Substitutions in a nanobody designed against a histidine phosphotransferase

The target is a histidine phosphotransferase from Chlorobiales.

Target sequence: MRIAQDMKKITVHVDAELQDIVPLFLENRRADVAKLTHAVQNGMLTEVYSIAHNLAGTGAGYGFEEISLIGRAMCDALKMNYLDALPPLISRLQTYLDAVEVVYRPSE

Starting nanobody, numbered sequentially along the chain: DVQLQESGGGLVQAGGSLRLSCAASGSISSFIVVGWWRQAPGKEREFVARIYTGLLTKLADSVKGRFTISIDSAENTLALQMNRLKPEDTAVYYCFAKGRGKYWGQGTQVTVSS

A model of the two together, with the target as the first chain:
Amino acid sequence: MRIAQDMKKITVHVDAELQDIVPLFLENRRADVAKLTHAVQNGMLTEVYSIAHNLAGTGAGYGFEEISLIGRAMCDALKMNYLDALPPLISRLQTYLDAVEVVYRPSE
Amino acid sequence: DVQLQESGGGLVQAGGSLRLSCAASGSISSFIVVGWWRQAPGKEREFVARIYTGLLTKLADSVKGRFTISIDSAENTLALQMNRLKPEDTAVYYCFAKGRGKYWGQGTQVTVSS
């Protein structure tokens, strides 16, 4: 019970016109955490870049600015060959996805 | 700030084909939704086809099996391949893109003769 008082929730307002697709988008992002973890562990950096680039390009359009920020940070880390930054960024993505709660706003 | 420009419209015989293209001033693959709407005279604009980038494609029931929507990343264009055209497909076709904002093209006329 006391654990719930320490949970941080992140409310994200999303256009209601996206309501039918946002659950699928987020489900795919949760799958991306597992794929990124596996790819980093196995040195599959091209796959890490592909996933990170997709995060950076799509998150903000759905209303998830943090997803885009994390994706850009991963891309930057790869460009600088700073691979030690990748596990903390994956953890940040997981924590965000666990904390996010979507509230839909009217399209019009 | 984002500009969309349609091309490829024209007059075509029933049963024929047309391919529409939409060029964007920014990267077309950076939008979360891209698609086509159409408006016939005296009617409201109606959905034709859309891509939820990286997720799935959706088509209106009236065009399923006849139209195909695609992104050409190399040319940075959104395409609509229209086959087995019918007079009912006559309309102005508009390109649509959504990222942070929503953007519409100026439209291209498609006319299908009997």
């Amino acid at each position: 019970m006391r654990i719930a008082q320490d949970m941080k929730k992140i409310t994200v307002h999303v256009d209601a016109e996206l309501q039918d697709i946002v659950p699928l988008f987020l489900e795919n992002r949760r799958a991306d955490v597992a794929k990124l973890t596996h790819a980093v562990q196995n040195g599959m950096l091209t796959e890490v870049y592909s996933i990170a680039h997709n995060l950076a390009g799509t998150g903000a359009g759905y209303g998830f600015e943090e997803i885009s920020l994390i994706g850009r940070a991963m891309c930057d880390a790869l460009k600088m060959n700073y691979l030690d930054a990748l596990p903390p960024l994956i953890s940040r993505l997981q924590t965000y996805l666990d904390a996010v709660e979507v509230v839909y706003r009217p399209s019009e | 700030d984002v500009q969309l420009q349609e091309s490829g419209g024209g007059l075509v015989q029933a049963g024929g084909s047309l391919r529409l293209s939409c060029a964007a001033s920014g990267s077309i693959s950076s939008f979360i939704v891209v698609g086509w709407w159409r408006q016939a005279p005296g009617k409201e604009r109606e959905f034709v086809a859309r891509i939820y980038t990286g997720l799935l494609t959706k088509l209106a029931d009236s065009v399923k099996g006849r139209f195909t929507i695609s992104i050409d990343s190399a040319e940075n264009t959104l395409a609509l391949q229209m086959n087995r055209l019918k007079p009912e497909d006559t309309a102005v076709y508009y390109c649509f893109a959504k990222g942070r904002g929503k953007y519409w093209g100026q439209g291209t006329q498609v006319t299908v003769s009997s």

All structures and outcomes described here are computer predictions, and no binding was measured.

Design 1 applies V33->N/K102->I, in CDR1 and CDR3 of the nanobody, and ranks far worse than the starting design. Originally, V33 only grazes target L18, while K102 forms a salt bridge with target E17. The variant cannot be placed reliably on the target. Losing the positive charge and putting a polar amide beside a leucine could both contribute. The starting design remains the running best.

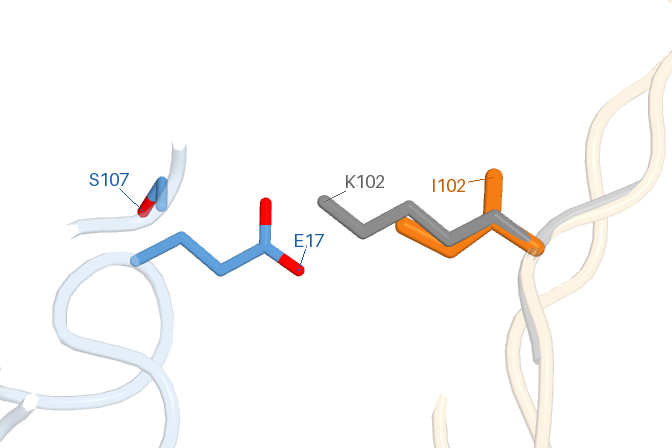
K102->I near target E17 and S107, with the variant laid onto the earlier pose, the old side chain in gray, the new one in orange and target residues in blue. Each close-up shows one of several predicted models, with close polar atoms joined by dashes; a bond that most other predictions lack is treated as absent in the text.

Design 2 makes R50->K in CDR2, and predicted affinity rises. The substitution keeps the positive charge on a smaller, more flexible group. Neither side chain holds a persistent contact with the target, so the contacts do not explain the gain. K50 enters the running best.

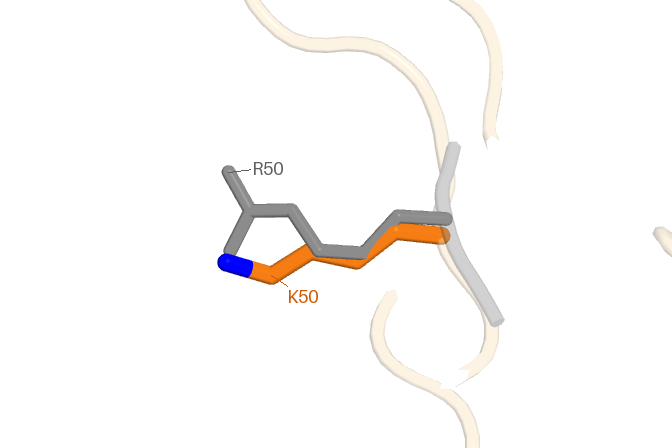
R50->K, with no target residue close enough to be drawn.

With K98->H/R100->K in CDR3, design 3 underperforms in silico by a wide margin. In the running best, K98 pairs with target D15 and rests against L18, and R100 pairs with target E65. No dependable pose emerges for the variant. Histidine is shorter than lysine and mostly uncharged, and lysine lacks the broad guanidinium group of arginine, so either ion pair may suffer. Neither substitution is kept.

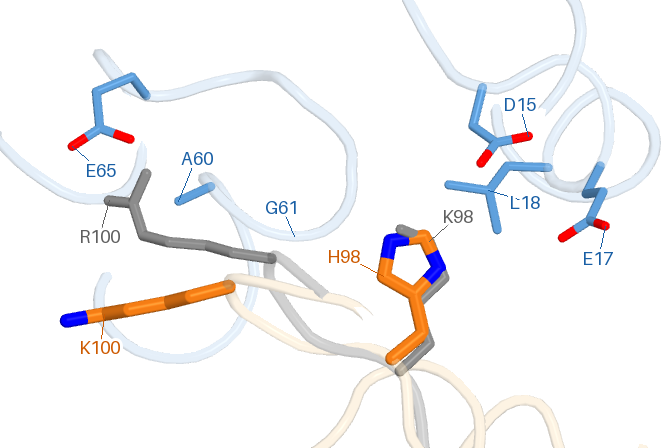
K98->H/R100->K with target D15, E17, L18, A60, G61 and E65.

Design 4 carries R100->F in CDR3 and has lower predicted affinity. The phenyl ring lies against target A60, but the salt bridge to E65 is gone. Nanobody I32 also loses contact with target T58, and nanobody L55 with target L24. A nonpolar contact with a small alanine appears to be a poor exchange for the ion pair, and R100 stays.

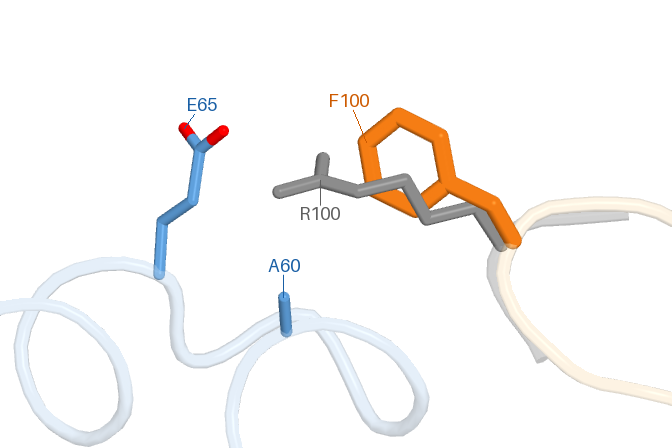
R100->F with target A60 and E65.

For design 5, Y52->Q/L56->I in CDR2, predicted affinity falls sharply. Before the change, Y52 hydrogen-bonds to target D20 and leans on I21, while L56 covers target I21 and L24. The variant's pose is uncertain. Glutamine gives up the aromatic surface and isoleucine branches closer to the backbone, so both may fit this hydrophobic patch less well. The running best is unchanged.

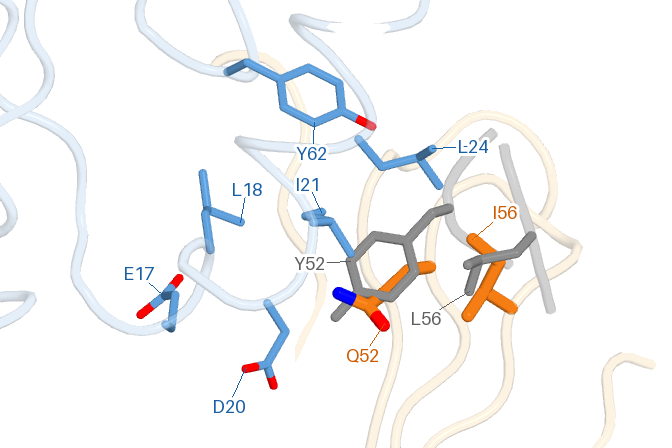
Y52->Q/L56->I with target E17, L18, D20, I21, L24 and Y62.

Design 6 combines K58->R/G99->D, in CDR2 and CDR3, and outperforms the running best in silico. R58 preserves the lysine's salt bridge with target D20, and D99, like the glycine, only brushes target G61. The contact changes lie elsewhere. Nanobody Y52 gains a hydrogen bond to the backbone of target E17 and packing against D20, and nanobody K102 gains a salt bridge to target D15, while L55 leaves target L24. The loops may sit better against the acidic residues, though neither substitution can be credited alone. Both are carried forward.

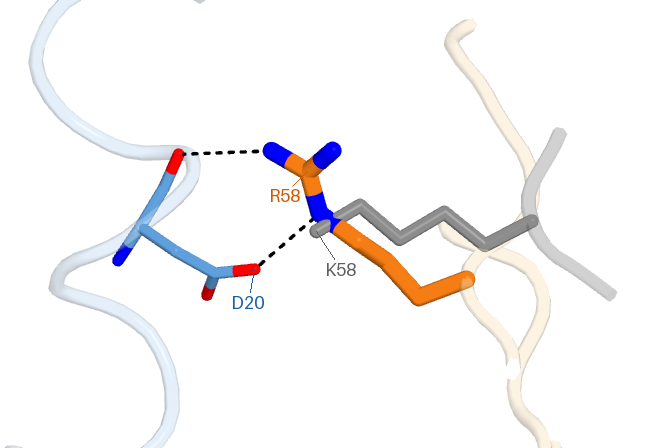
K58->R with target D20.

Design 7, Y52->N/R100->I in CDR2 and CDR3, ranks much worse. It replaces the tyrosine that spans target E17, D20 and I21, together with the arginine that lies on target A60 and pairs with E65. No convincing complex is predicted. Asparagine has less reach than tyrosine and isoleucine cannot form an ion pair, so the design probably weakens separate parts of the interface at once. It is set aside.

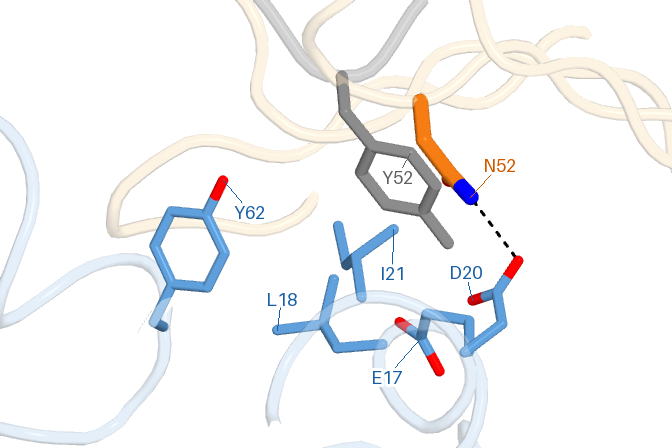
Y52->N with target E17, L18, D20, I21 and Y62.

Design 8 introduces V33->L/T53->E in CDR1 and CDR2, and its predicted affinity is higher. The longer L33 packs against target L18, which valine scarcely reached. E53 lies against target Y62 and hydrogen-bonds to it, whereas threonine had no lasting contact. Nanobody Y52, F96 and K98 gain packing with target L18, E17 and D15, respectively, while nanobody L55 and L56 come away from target I21. Added reach toward the leucine and the tyrosine plausibly outweighs that loss. The pair joins the running best.

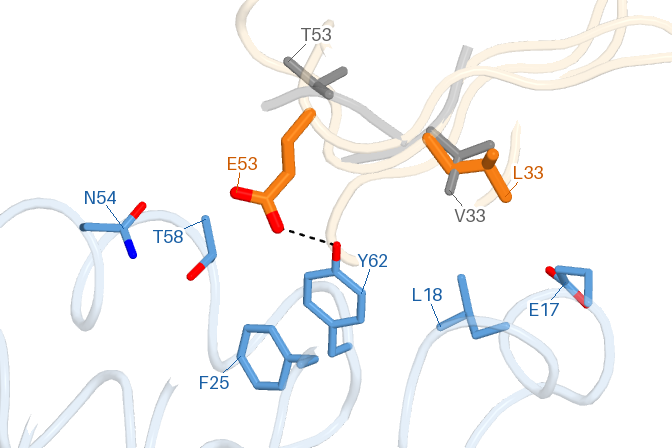
V33->L/T53->E with target E17, L18, F25, N54, T58 and Y62.

In design 9, K98->R/K102->R in CDR3, predicted affinity falls. R98 keeps the lysine's contacts with target L18 and the G61 backbone, and extends its ion pairing from D15 to E17 as well. R102 retains target E17 but gives up D15, reaching instead to E108. Nanobody L56 regains target I21, while I32 loses target L18. The bulkier arginines may compete for the same acidic groups in this setting, although the cause is not isolated. Both lysines are retained.

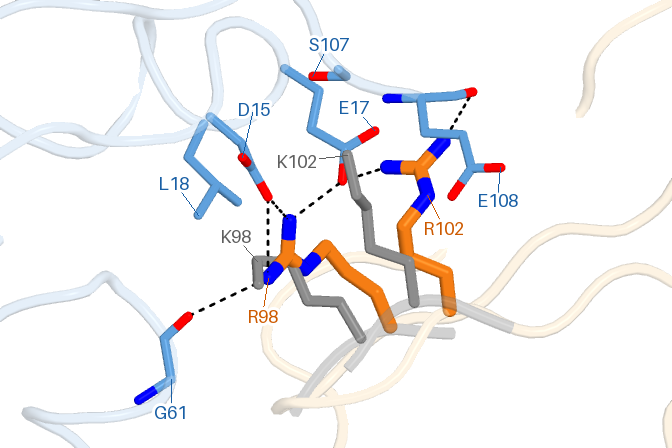
K98->R/K102->R with target D15, E17, L18, G61, S107 and E108.

Design 10 pairs I32->V/K102->R, in CDR1 and CDR3, and ranks about level with the running best. The smaller V32 still rests on target G61 and Y62 but no longer reaches L18. R102 keeps the salt bridges to target D15 and E17, touches S107 and hydrogen-bonds to the backbone of R105 and P106, which brings it near the like charge of R105. Framework residue W37 of the nanobody gains contact with target E17. Gains and losses seem to cancel, and the running best stands.

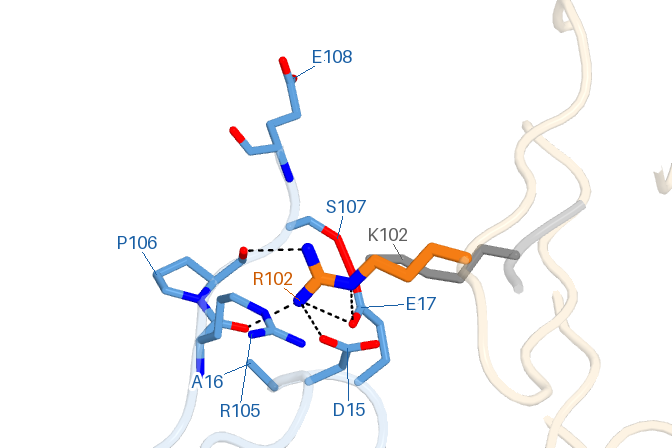
K102->R with target D15, A16, E17 and R105 through E108.

Y52->N/K102->R, in CDR2 and CDR3, gives design 11 a far lower predicted affinity. N52 touches only target I21, losing the tyrosine's hydrogen bonds to D20 and the E17 backbone and its packing on L18 and D20. R102 reproduces the lysine's contacts with target D15 and E17, which points to position 52 as the likelier cause. The design is not carried forward.

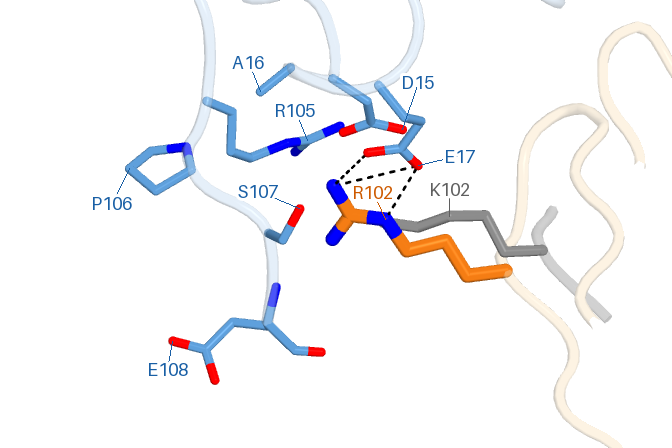
K102->R with target D15, A16, E17 and R105 through E108.

Design 12 makes Y52->N alone and ranks far worse. The asparagine again keeps only the contact with target I21. This single CDR2 substitution is therefore enough to produce a large drop in this background, presumably because a short amide cannot both cover target L18 and reach the polar partners of the tyrosine. Y52 stays in the running best.

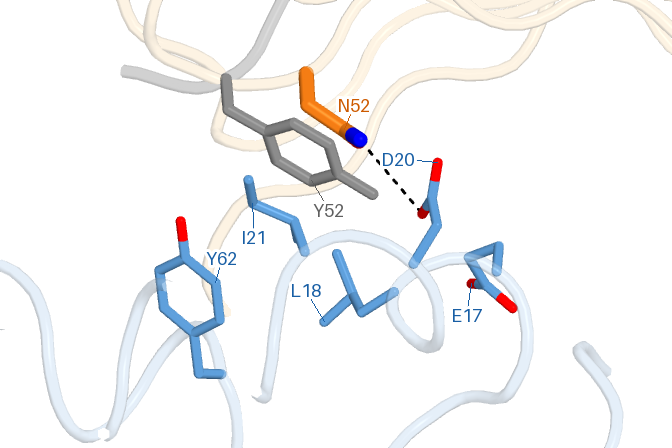
Y52->N with target E17, L18, D20, I21 and Y62.

Design 13, with I32->R/D99->Y in CDR1 and CDR3, underperforms heavily in silico. I32 had been seated against target L18, G61 and Y62, and D99 only skimmed target G61. The variant has no well-defined pose. A long, charged arginine is likely to suit that largely nonpolar site poorly, and a tyrosine ring may crowd the nearby surface, but their effects cannot be separated. Both are discarded.

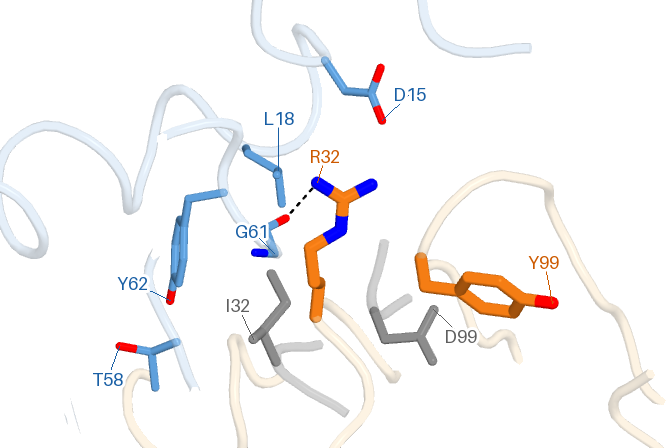
I32->R/D99->Y with target D15, L18, T58, G61 and Y62.

Design 14 brings together I32->V/Y52->N/G54->M/K102->R across the three CDRs, and predicted affinity rises. V32 exchanges target L18 for T58 while keeping G61 and Y62. N52 gives up the tyrosine's contacts with target E17, L18 and D20, stays on I21 and now hydrogen-bonds to Y62. R102 pairs with target E17 and touches E108 but loses D15, and nanobody W37 meets target E17. Position 54 has no stable contact as either glycine or methionine.

The result contrasts with design 11, from which this design differs only by V32 and M54. One or both may reshape the loops so that the asparagine finds a new partner in target Y62, making its value dependent on its neighbors. All four substitutions pass into the running best.

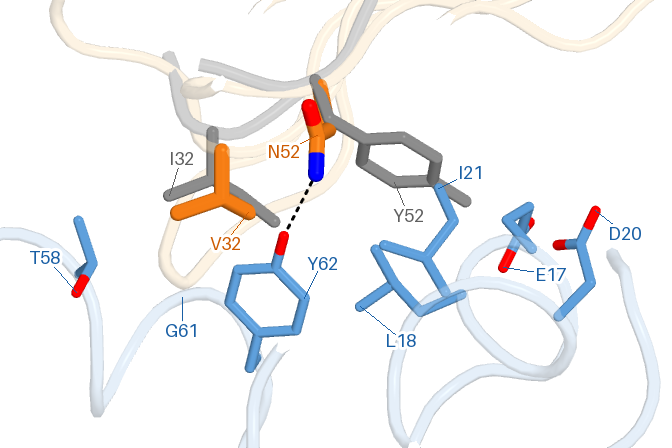
I32->V/Y52->N with target E17, L18, D20, I21, T58, G61 and Y62.

Design 15 carries K50->G/D99->T, in CDR2 and CDR3, and ranks much worse. K50, initially without a partner, by now forms a salt bridge with target D20, hydrogen-bonds to the E17 backbone and lies against I21. D99 has only marginal contact with target G61. The variant cannot be positioned with confidence. Removing the lysine side chain is the more evident explanation, although the threonine may contribute. K50 and D99 remain.

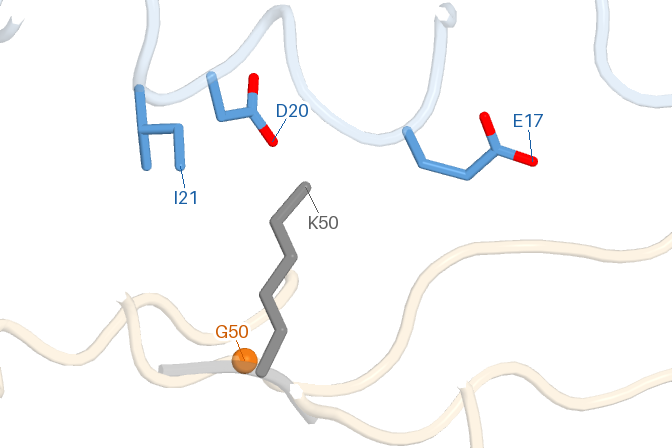
K50->G with target E17, D20 and I21.

With K98->I alone in CDR3, the predicted affinity of design 16 drops steeply. The lysine packs against target D15 and L18, pairs with D15 and hydrogen-bonds to the G61 backbone. With isoleucine, no reliable pose is found. A short, branched hydrocarbon can make neither polar interaction, which suggests that this site needs a long side chain with a charged tip. The substitution is rejected.

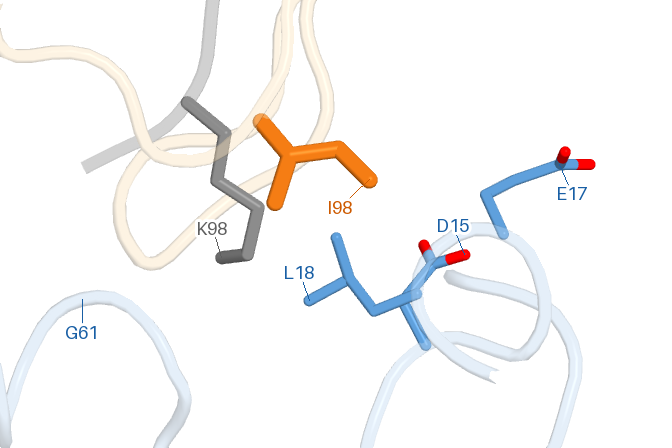
K98->I with target D15, E17, L18 and G61.

Design 17, L55->G/K98->R in CDR2 and CDR3, outperforms the running best in silico. L55 no longer has a steady target contact, so glycine sacrifices none, and neighboring L56 returns to target I21. R98 keeps the interactions with target L18 and the G61 backbone, forms salt bridges with both D15 and E17, and shifts its packing from D15 to E17. The wider ion pairing may help, as may a more flexible CDR2. However, R98 made the same salt bridges in design 9, which ranked worse, so they do not account for the gain on their own. Both substitutions are adopted.

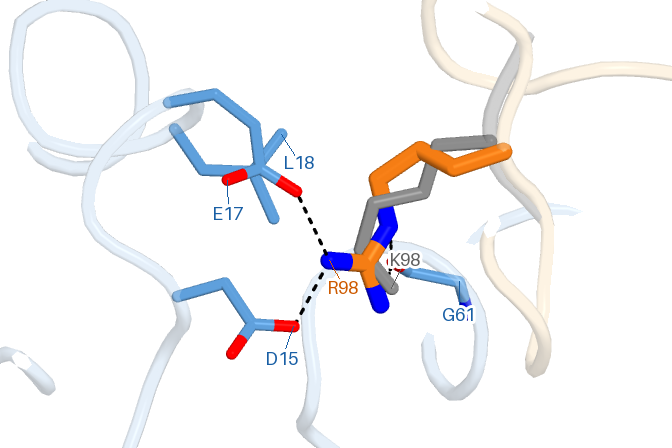
K98->R with target D15, E17, L18 and G61.

Design 18 applies V32->A/R58->W/F96->L/R102->K across the three CDRs, and predicted affinity is far lower. In the running best, V32 rests on target T58, G61 and Y62, R58 pairs with target D20, F96 lies against target E17, and R102 pairs with target D15 and E17. The variant's placement is unreliable. Alanine and leucine offer less packing surface and tryptophan removes a charge, while lysine at 102 is compatible with earlier poses. No single substitution can be blamed, and none is kept.

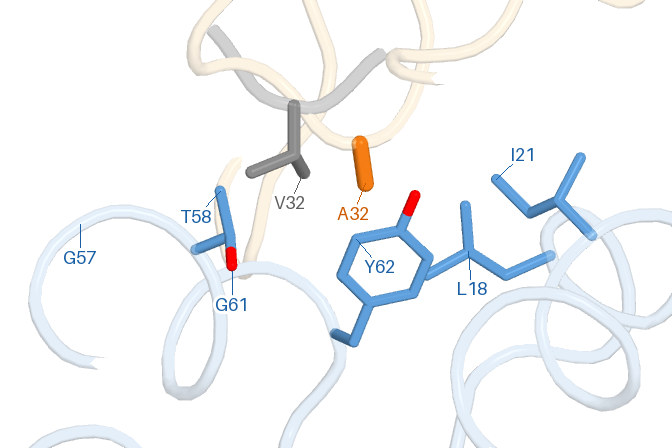
V32->A with target L18, I21, G57, T58, G61 and Y62.

The best design overall is design 17, which ranks far better than the starting nanobody and has a confidently predicted interface. It carries I32->V/V33->L/R50->K/Y52->N/T53->E/G54->M/L55->G/K58->R/K98->R/G99->D/K102->R.

Final sequence: DVQLQESGGGLVQAGGSLRLSCAASGSISSFVLVGWWRQAPGKEREFVAKINEMGLTRLADSVKGRFTISIDSAENTLALQMNRLKPEDTAVYYCFARDRGRYWGQGTQVTVSS

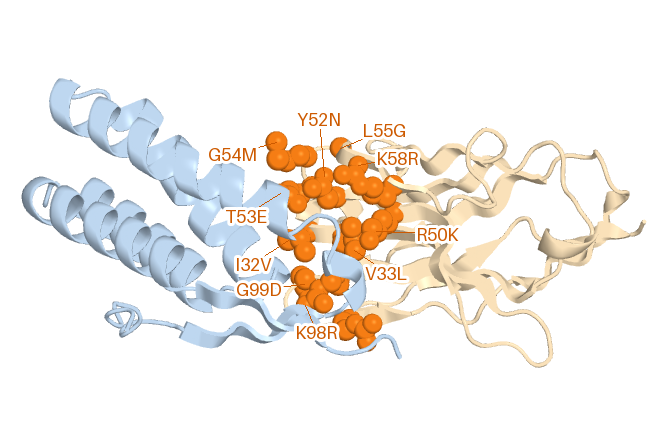
The whole final complex, with the target in pale blue, the nanobody in pale orange and side chains that differ from the start as orange spheres.

The predictions favor a binder that meets the target's acidic residues with long, positively charged side chains. Nanobody R98 and R102 engage target D15 and E17, K50 and R58 engage target D20, and R100 engages target E65. The evidence is most direct at positions 98 and 100, where single nonpolar replacements lower predicted affinity. Whether lysine or arginine serves better appears to depend on the surrounding sequence.

Between these charges, the favored design places modest aliphatic side chains: V32 against target T58, G61 and Y62, L33 against target E17 and L18, and L56 against target I21. Nanobody W37 and F96 add aromatic packing on target E17, while N52 and E53 hydrogen-bond to target Y62. Positions 54, 55 and 99 make little or no direct contact, and any role they have is probably in loop shape.

The predictions argue against removing the basic side chains and, less directly, against arginine or alanine at position 32. They also disfavor shortening Y52 in isolation, since asparagine there is favored only in the company of V32, M54 and R102, where it gains a hydrogen bond to target Y62.